Q: The target is a bacterial FMN-binding protein related to pyridoxamine 5'-phosphate oxidase.

Target sequence: MPDSAAHVAAIPESHRDLLERPLIMILATTLPDGTPQATPVWFHFEEGYIYLNTAVGRLKDRAIRANPYVALVVVDPENIYRYIQVRGPVVEINEEQGRAHIDYLAWRYTGAERYTSNPPDQRRVRFKIAPEKINVMG

Starting minibinder sequence: MTTAEELVSLLKKKDPSLSPAFVKSLEEFVEEDFDDEYLAKYIDFINSKKTLKEAVEVFKEALIN

Modelled complex:
């Protein structure tokens, strides 16, 4: 079905666990003014893609919409010399699934049934990232 | 006082153990990152929390997400 896999680099088996565990990802974005920002975020990895979530209107949201190419790093918390770096485009911006996705991440990271650290009417957005360039260490 | 300054002042009152360096950094970050509409909603949400620690932890976690 999806032909988009032709532009997605495969995650090396040696470091796949770093994307499958609920670890903190450092996400680097290019702000609208062209300067960088790096922040810690929750994420998940599914069917070759990396997904993250933020509130609509946040700086991350504005940055990704302005410059939809990101870099990210996940470091093994048990070995600081072991990590995976991914660079790639944001290939989907999905507000309709934003709420369900942040609830899923809350479960993934904390075991909570729902994400409750935001006002109930906050709009959420899910971003889908296609791994294009991959670098590993350790 | 800006809306960002108001939020930071509220958080410091609820958790006085926050370092001055963190508070100063947070004020600047929130002013750039959050628009005033959502920031006002966060202020109201934090004020609805029953404990000081609960309110501060809610906001700290929200910054990640």
């Amino acid at each position: 079905m999806p032909d988009s896999a032709a532009h997605v680099a495969a995650i090396p088996e040696s470091h796949r666990d770093l994307l499958e565990r609920p670890l903190i990802m450092i996400l680097a974005t290019t702000l609208p003014d062209g300067t960088p920002q790096a922040t810690p975020v929750w994420f998940h990895f599914e069917e070759g893609y990396i997904y993250l979530n933020t509130a609509v209107g946040r700086l991350k949201d504005r940055a990704i919409r302005a410059n939809p190419y990101v870099a990210l790093v996940v470091v093994d918390p048990e070995n600081i010399y072991r990590y995976i770096q991914v660079r790639g485009p944001v290939v989907e911006i999905n507000e309709e699934q934003g709420r369900a996705h942040i609830d899923y991440l809350a479960w993934r990271y904390t075991g909570a049934e729902r994400y409750t650290s935001n006002p109930p009417d906050q709009r959420r957005v899910r971003f889908k990232i296609a791994p294009e360039k991959i670098n590993v260490m350790g | 006082m800006t809306t960002a300054e108001e939020l930071v002042s509220l958080l410091k009152k609820k958790d006085p153990s926050l370092s001055p360096a963190f508070v100063k950094s947070l004020e600047e970050f929130v002013e750039e990152d959050f628009d005033d509409e959502y920031l006002a909603k966060y202020i109201d949400f934090i004020n609805s929390k029953k404990t000081l620690k609960e309110a501060v932890e809610v906001f700290k976690e929200a910054l990640i997400n």

A: All structures and binding outcomes here are predictions from modelled complexes, not measurements.

Q: True or false: E32D, F34R, Y42D and F45W together weaken the binder.

A: True, predicted binding weakens, so the starting design remains the parent sequence. Originally, binder E32 and F34 touch target L59 and R58, while binder Y42 and F45, on helix 3, cover the target loop around P119. The mutant cannot be placed reliably, leaving the cause unclear.

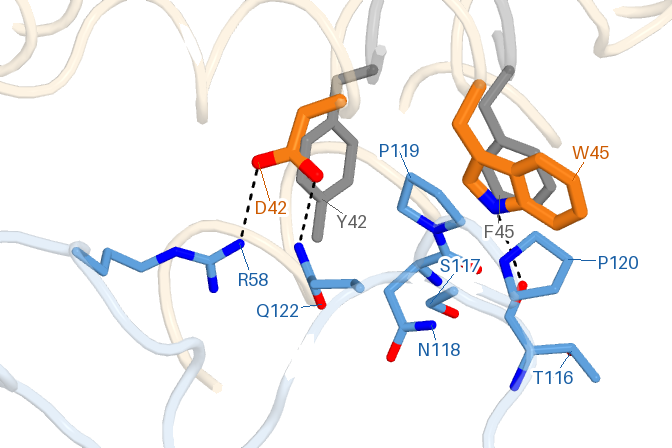
F45W and Y42D near target S117–P120, with old side chains gray, new ones orange and target residues blue. Each close-up shows one of several predicted models, with close polar atoms joined by dashes; some don't hold up in repeat predictions, and the text doesn't count them.

Q: Do F45W and E61H push affinity up or down?

A: Neither, the prediction suggests, and the parent sequence stays. Binder W45 still covers target S117–P119. On helix 4, binder H61 loses glutamate's hydrogen bond to target S117 but bonds to target Y115 through its backbone, perhaps an even trade.

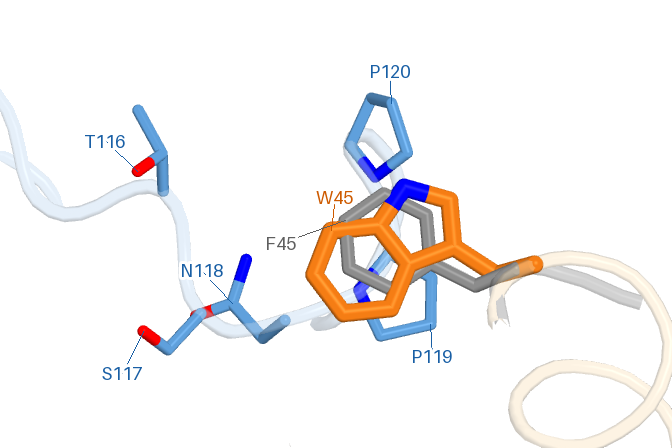
F45W beside target T116–P120.

Q: Do E32W, F34Q and N65D cost us any binding?

A: Yes, predicted binding falls sharply, with no dependable pose. The binder's terminal N65 originally nestles against target W42, I102 and Y115. Extra charge may suit those largely nonpolar neighbours poorly, but the other mutations could also be responsible.

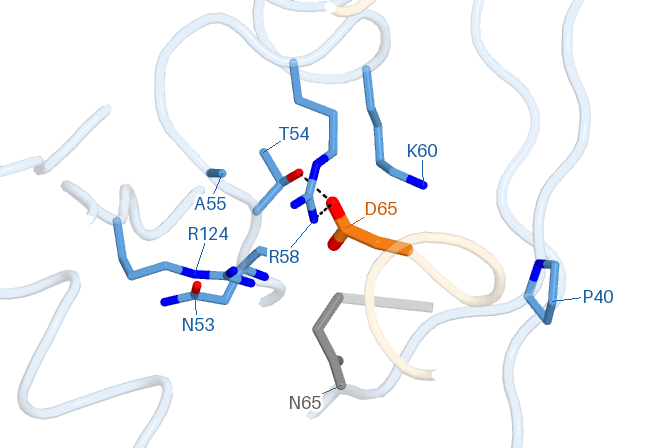
N65D near target T54, A55 and R124.

Q: What consequence do D33Q and L63V have?

A: Modelled binding becomes weaker, and the pose is uncertain. Binder D33, on helix 2, has a salt bridge to target R58 that neutral glutamine cannot replace. Binder L63, on helix 4, bonds to that arginine through its backbone, so valine's effect is harder to judge.

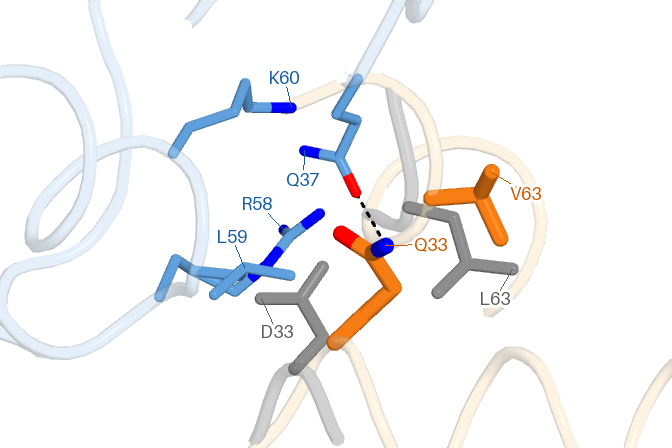
D33Q and L63V near target R58 and L59.

Q: True or false: Y38M with V58A makes a weaker binder.

A: False, it is predicted to be stronger and becomes the parent sequence. On helix 3, binder Y38 only grazes target V56, whereas methionine rests against target G57 and R58. Its flexibility may improve the fit, although it comes paired with binder A58, which has less contact with target S117 than valine. Binder K41 also loses its salt bridge to target D121.

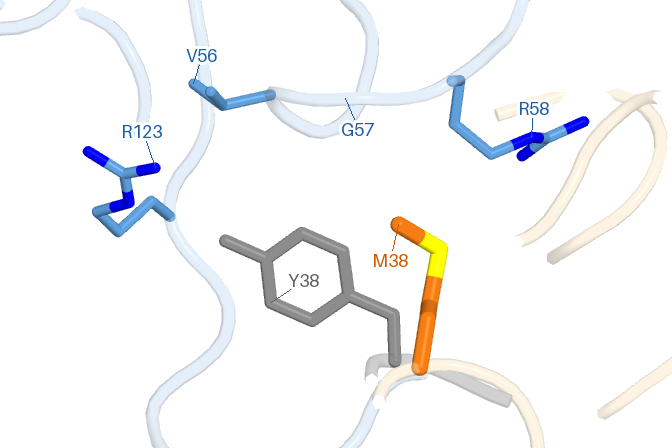
Y38M beside target V56, G57 and R58.

Q: Which way do E28D, F34M, D35S and E61I move affinity?

A: Up, by prediction, and all four carry forward. Binder I61 gives up hydrogen bonding and lies against target W42, Y115 and S117, plausibly because the two aromatic rings suit a nonpolar partner. Binder M34 keeps contact with target R58, while binder positions 28 and 35 have no stable contacts.

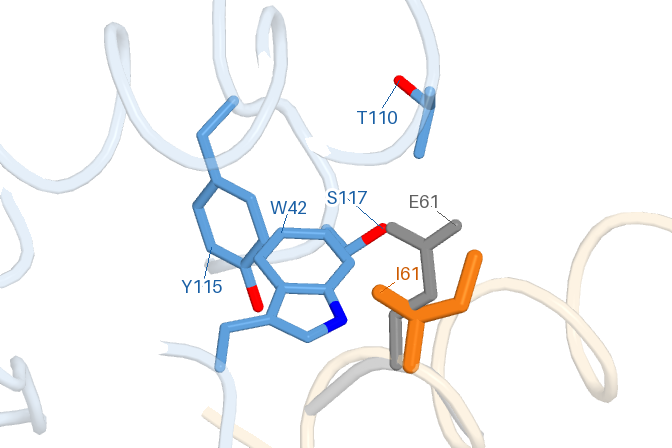
E61I beside target W42, Y115 and S117.

Q: Is there a binding cost to M38H, Y42Q, F45Y and A62G?

A: Yes, computed binding drops. All three new helix 3 residues form hydrogen bonds to the target's T116–Q122 loop, but binder M34, K41 and I64 lose packing contacts. Polar bonds must compete with water and may not repay those losses.

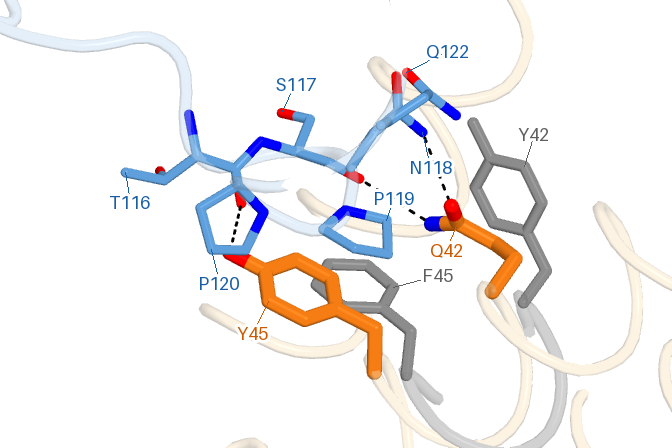
F45Y and Y42Q near target T116, S117 and N118.

Q: What do F29T and E32W do to binding?

A: It becomes much weaker in the model. On helix 2, binder T29 loses phenylalanine's light contact with target Q37 and R58. Binder E32 packs against target L59 and bonds through its backbone to target R62, whereas tryptophan only brushes both, perhaps being too bulky to settle there.

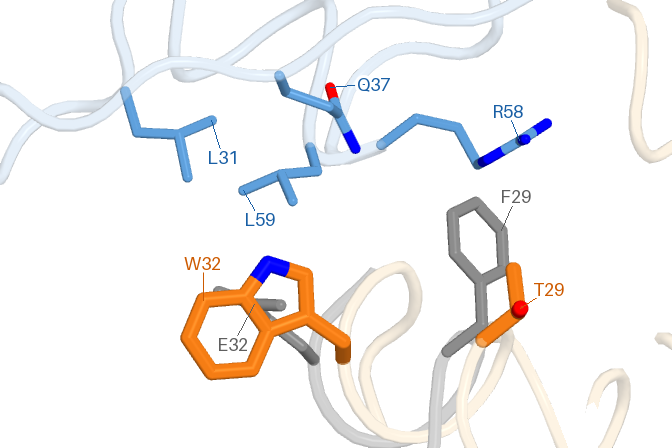
E32W and F29T near target Q37, R58 and L59.

Q: True or false: F22A, D36E and A62F weaken binding.

A: False, predicted binding strengthens, giving a new parent sequence. On helix 4, binder F62 keeps its backbone bond to target R58 and adds packing against target A55, R58, S117 and N118. The ring probably fills space that alanine leaves empty. Binder positions 22 and 36 make no lasting contact, though they could contribute indirectly.

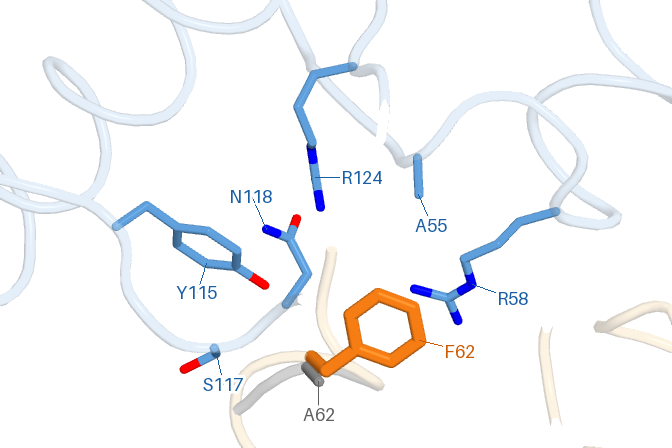
A62F among target A55, R58, S117 and N118.

Q: Would you expect L10T, L18I and S48T to raise or lower affinity?

A: Lower it, according to the prediction. These binder positions lie in helix 1, a loop and helix 3, and none steadily touches the target before or after. The contacts do not explain the loss.

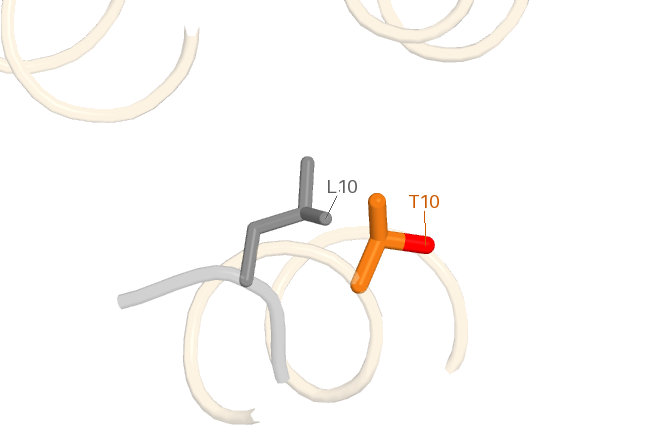
L10T, with no target residue close enough to draw.

Q: Do we sacrifice any binding with F29I, K41R, L63M and I64N?

A: Yes, modelled binding declines. Binder R41 and M63 preserve the existing bonds, but binder I29 loses a glancing contact. Polar N64, on binder helix 4, leaves target V41 and W42 for P40, and its binder neighbours F62 and N65 lose contacts too. That patch may need a hydrophobic partner.

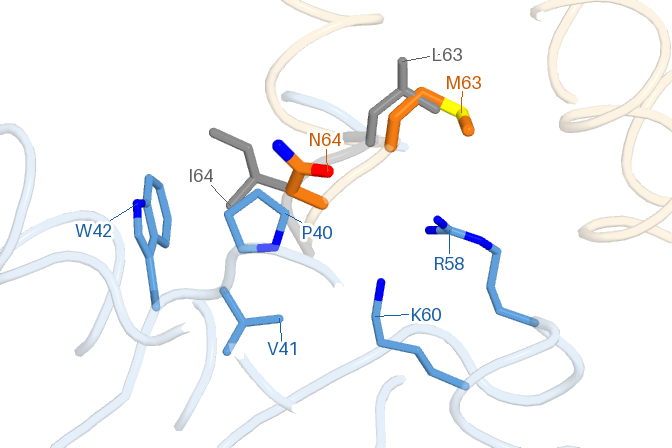
I64N and L63M near target P40, V41, W42 and R58.

Q: How do T3N, M38Y, V56A and F62A affect binding?

A: They weaken it greatly in the prediction. Binder A62 retains the backbone bond but loses all the ring's packing, a likely contributor. Binder Y38 also shifts contact from target G57 to R58 and Q122, while binder positions 3 and 56 stay off the interface.

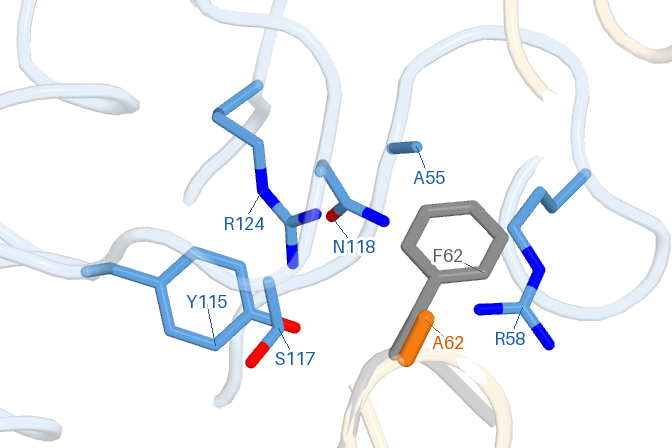
F62A among target A55, R58, S117 and N118.

Q: True or false: F29N, D33H and L63R give a weaker binder.

A: True, it is predicted to be far weaker. Binder H33 still holds target L59 but loses the salt bridge to target R58. Binder N29 and R63 also lose touch with that arginine, suggesting it is an important anchor.

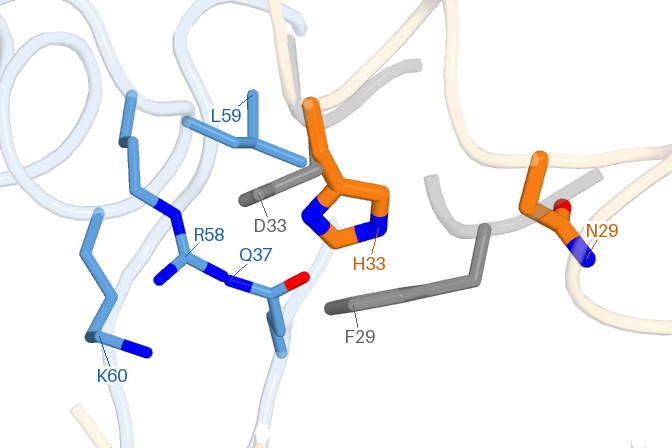
D33H and F29N near target Q37, R58 and L59.

Q: Does affinity go up or down with T3Y and E6Q?

A: Up in the model, and this mutant becomes the parent sequence. Both positions are on binder helix 1, without steady target contact before or after, so the interface offers no explanation.

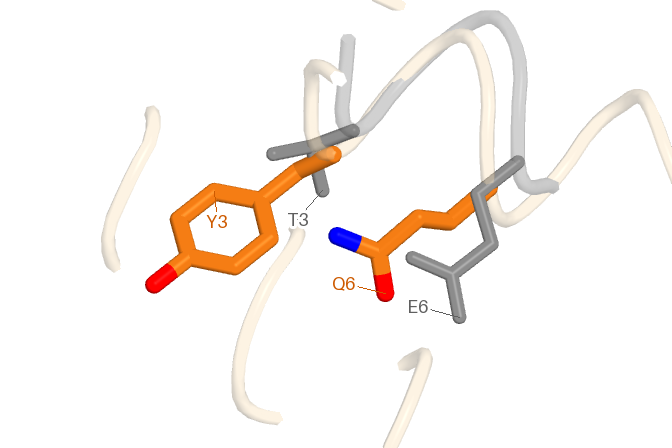
T3Y and E6Q, with no target residue near enough to show.

Q: Do D33W and F62D cost anything?

A: Yes, a great deal of predicted binding. Binder W33 loses the salt bridge to target R58, while binder D62 forms new ones to target R58 and R124. These apparently cannot make up for removing both the original aspartate and the aromatic ring.

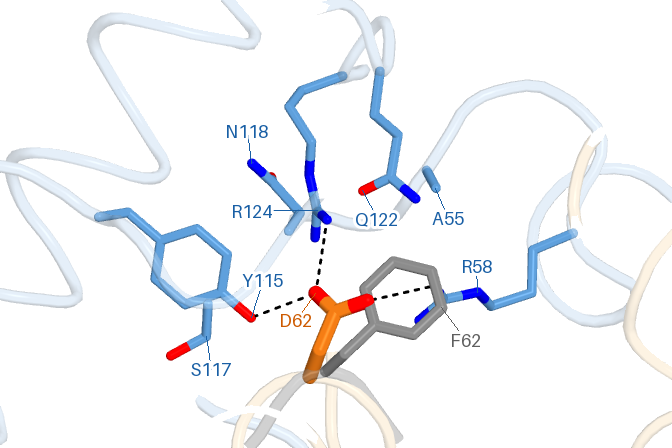
F62D near target R58, Y115 and R124.

Q: What follows for binding from Y42F, F45P and I61V?

A: Computed binding becomes much weaker. Binder F42 lacks the hydroxyl that bonds to the backbone of target S117. Binder P45 loses all contact with target S117–P120, and proline may also distort helix 3. Binder V61 keeps isoleucine's packing partners, making it a less likely cause.

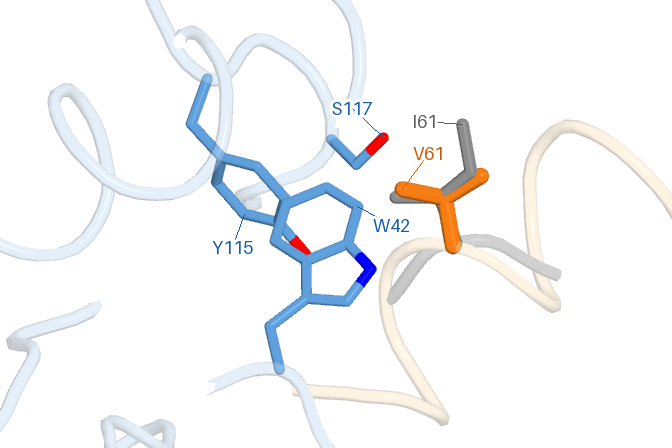
I61V beside target W42, Y115 and S117.

Q: True or false: M34D, F62D and N65V weaken the binder.

A: True, predicted binding drops steeply, and no reliable pose emerges. Binder M34, in a loop, only skims target R58. The likelier causes are losing the binder's F62 ring and its N65 amide, which bonds to the backbone of target W42.

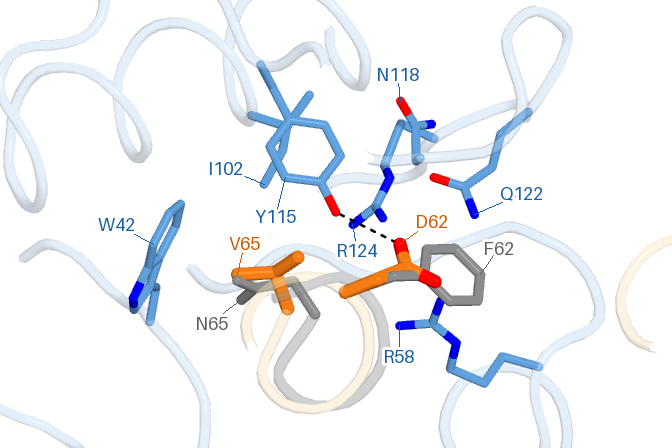
N65V and F62D near target W42, R58, I102 and R124.

Q: Which design comes out best overall?

A: The parent sequence carrying T3Y, E6Q, F22A, E28D, F34M, D35S, D36E, Y38M, V58A, E61I and A62F. It is predicted to bind far better than the start, with a confidently modelled interface.

Its sequence: MTYAEQLVSLLKKKDPSLSPAAVKSLEDFVEEDMSEEMLAKYIDFINSKKTLKEAVEAFKIFLIN

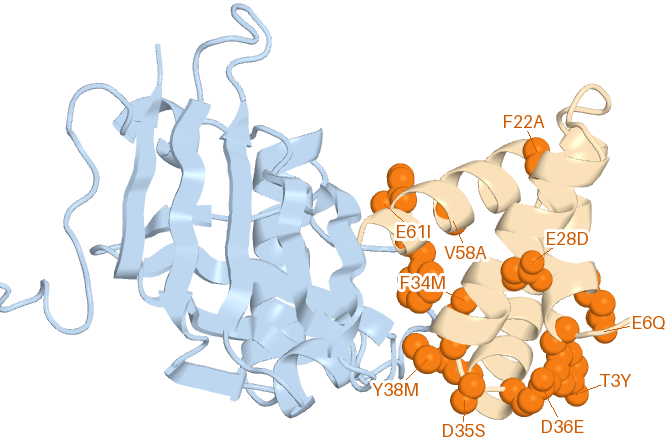
The whole final complex, with the target pale blue, the binder pale orange and side chains that differ from the start as orange spheres.

Q: What does this target want from a binder?

A: The predictions favor an aspartate at binder position 33, pairing with target R58 and bonding to the backbone of target L59, with binder E32 alongside. On binder helix 3, they favor flexible M38 against target G57, and aromatic residues at 42 and 45 over the target's S117–P120 loop, with tyrosine at 42 supplying a hydrogen bond.

Near the binder's C-terminus, they favor hydrophobic I61 against target W42 and Y115, aromatic F62 between target A55, R58 and N118, hydrophobic I64 on target V41, and N65's neutral amide.

They disfavor mutants with tryptophan at binder position 32, any tested replacement at 33, proline at 45, small or acidic residues at 62, or asparagine at 64. Extra polar bonds gained at the expense of packing also fare poorly. Because the mutations come in groups, each single-position preference remains an inference.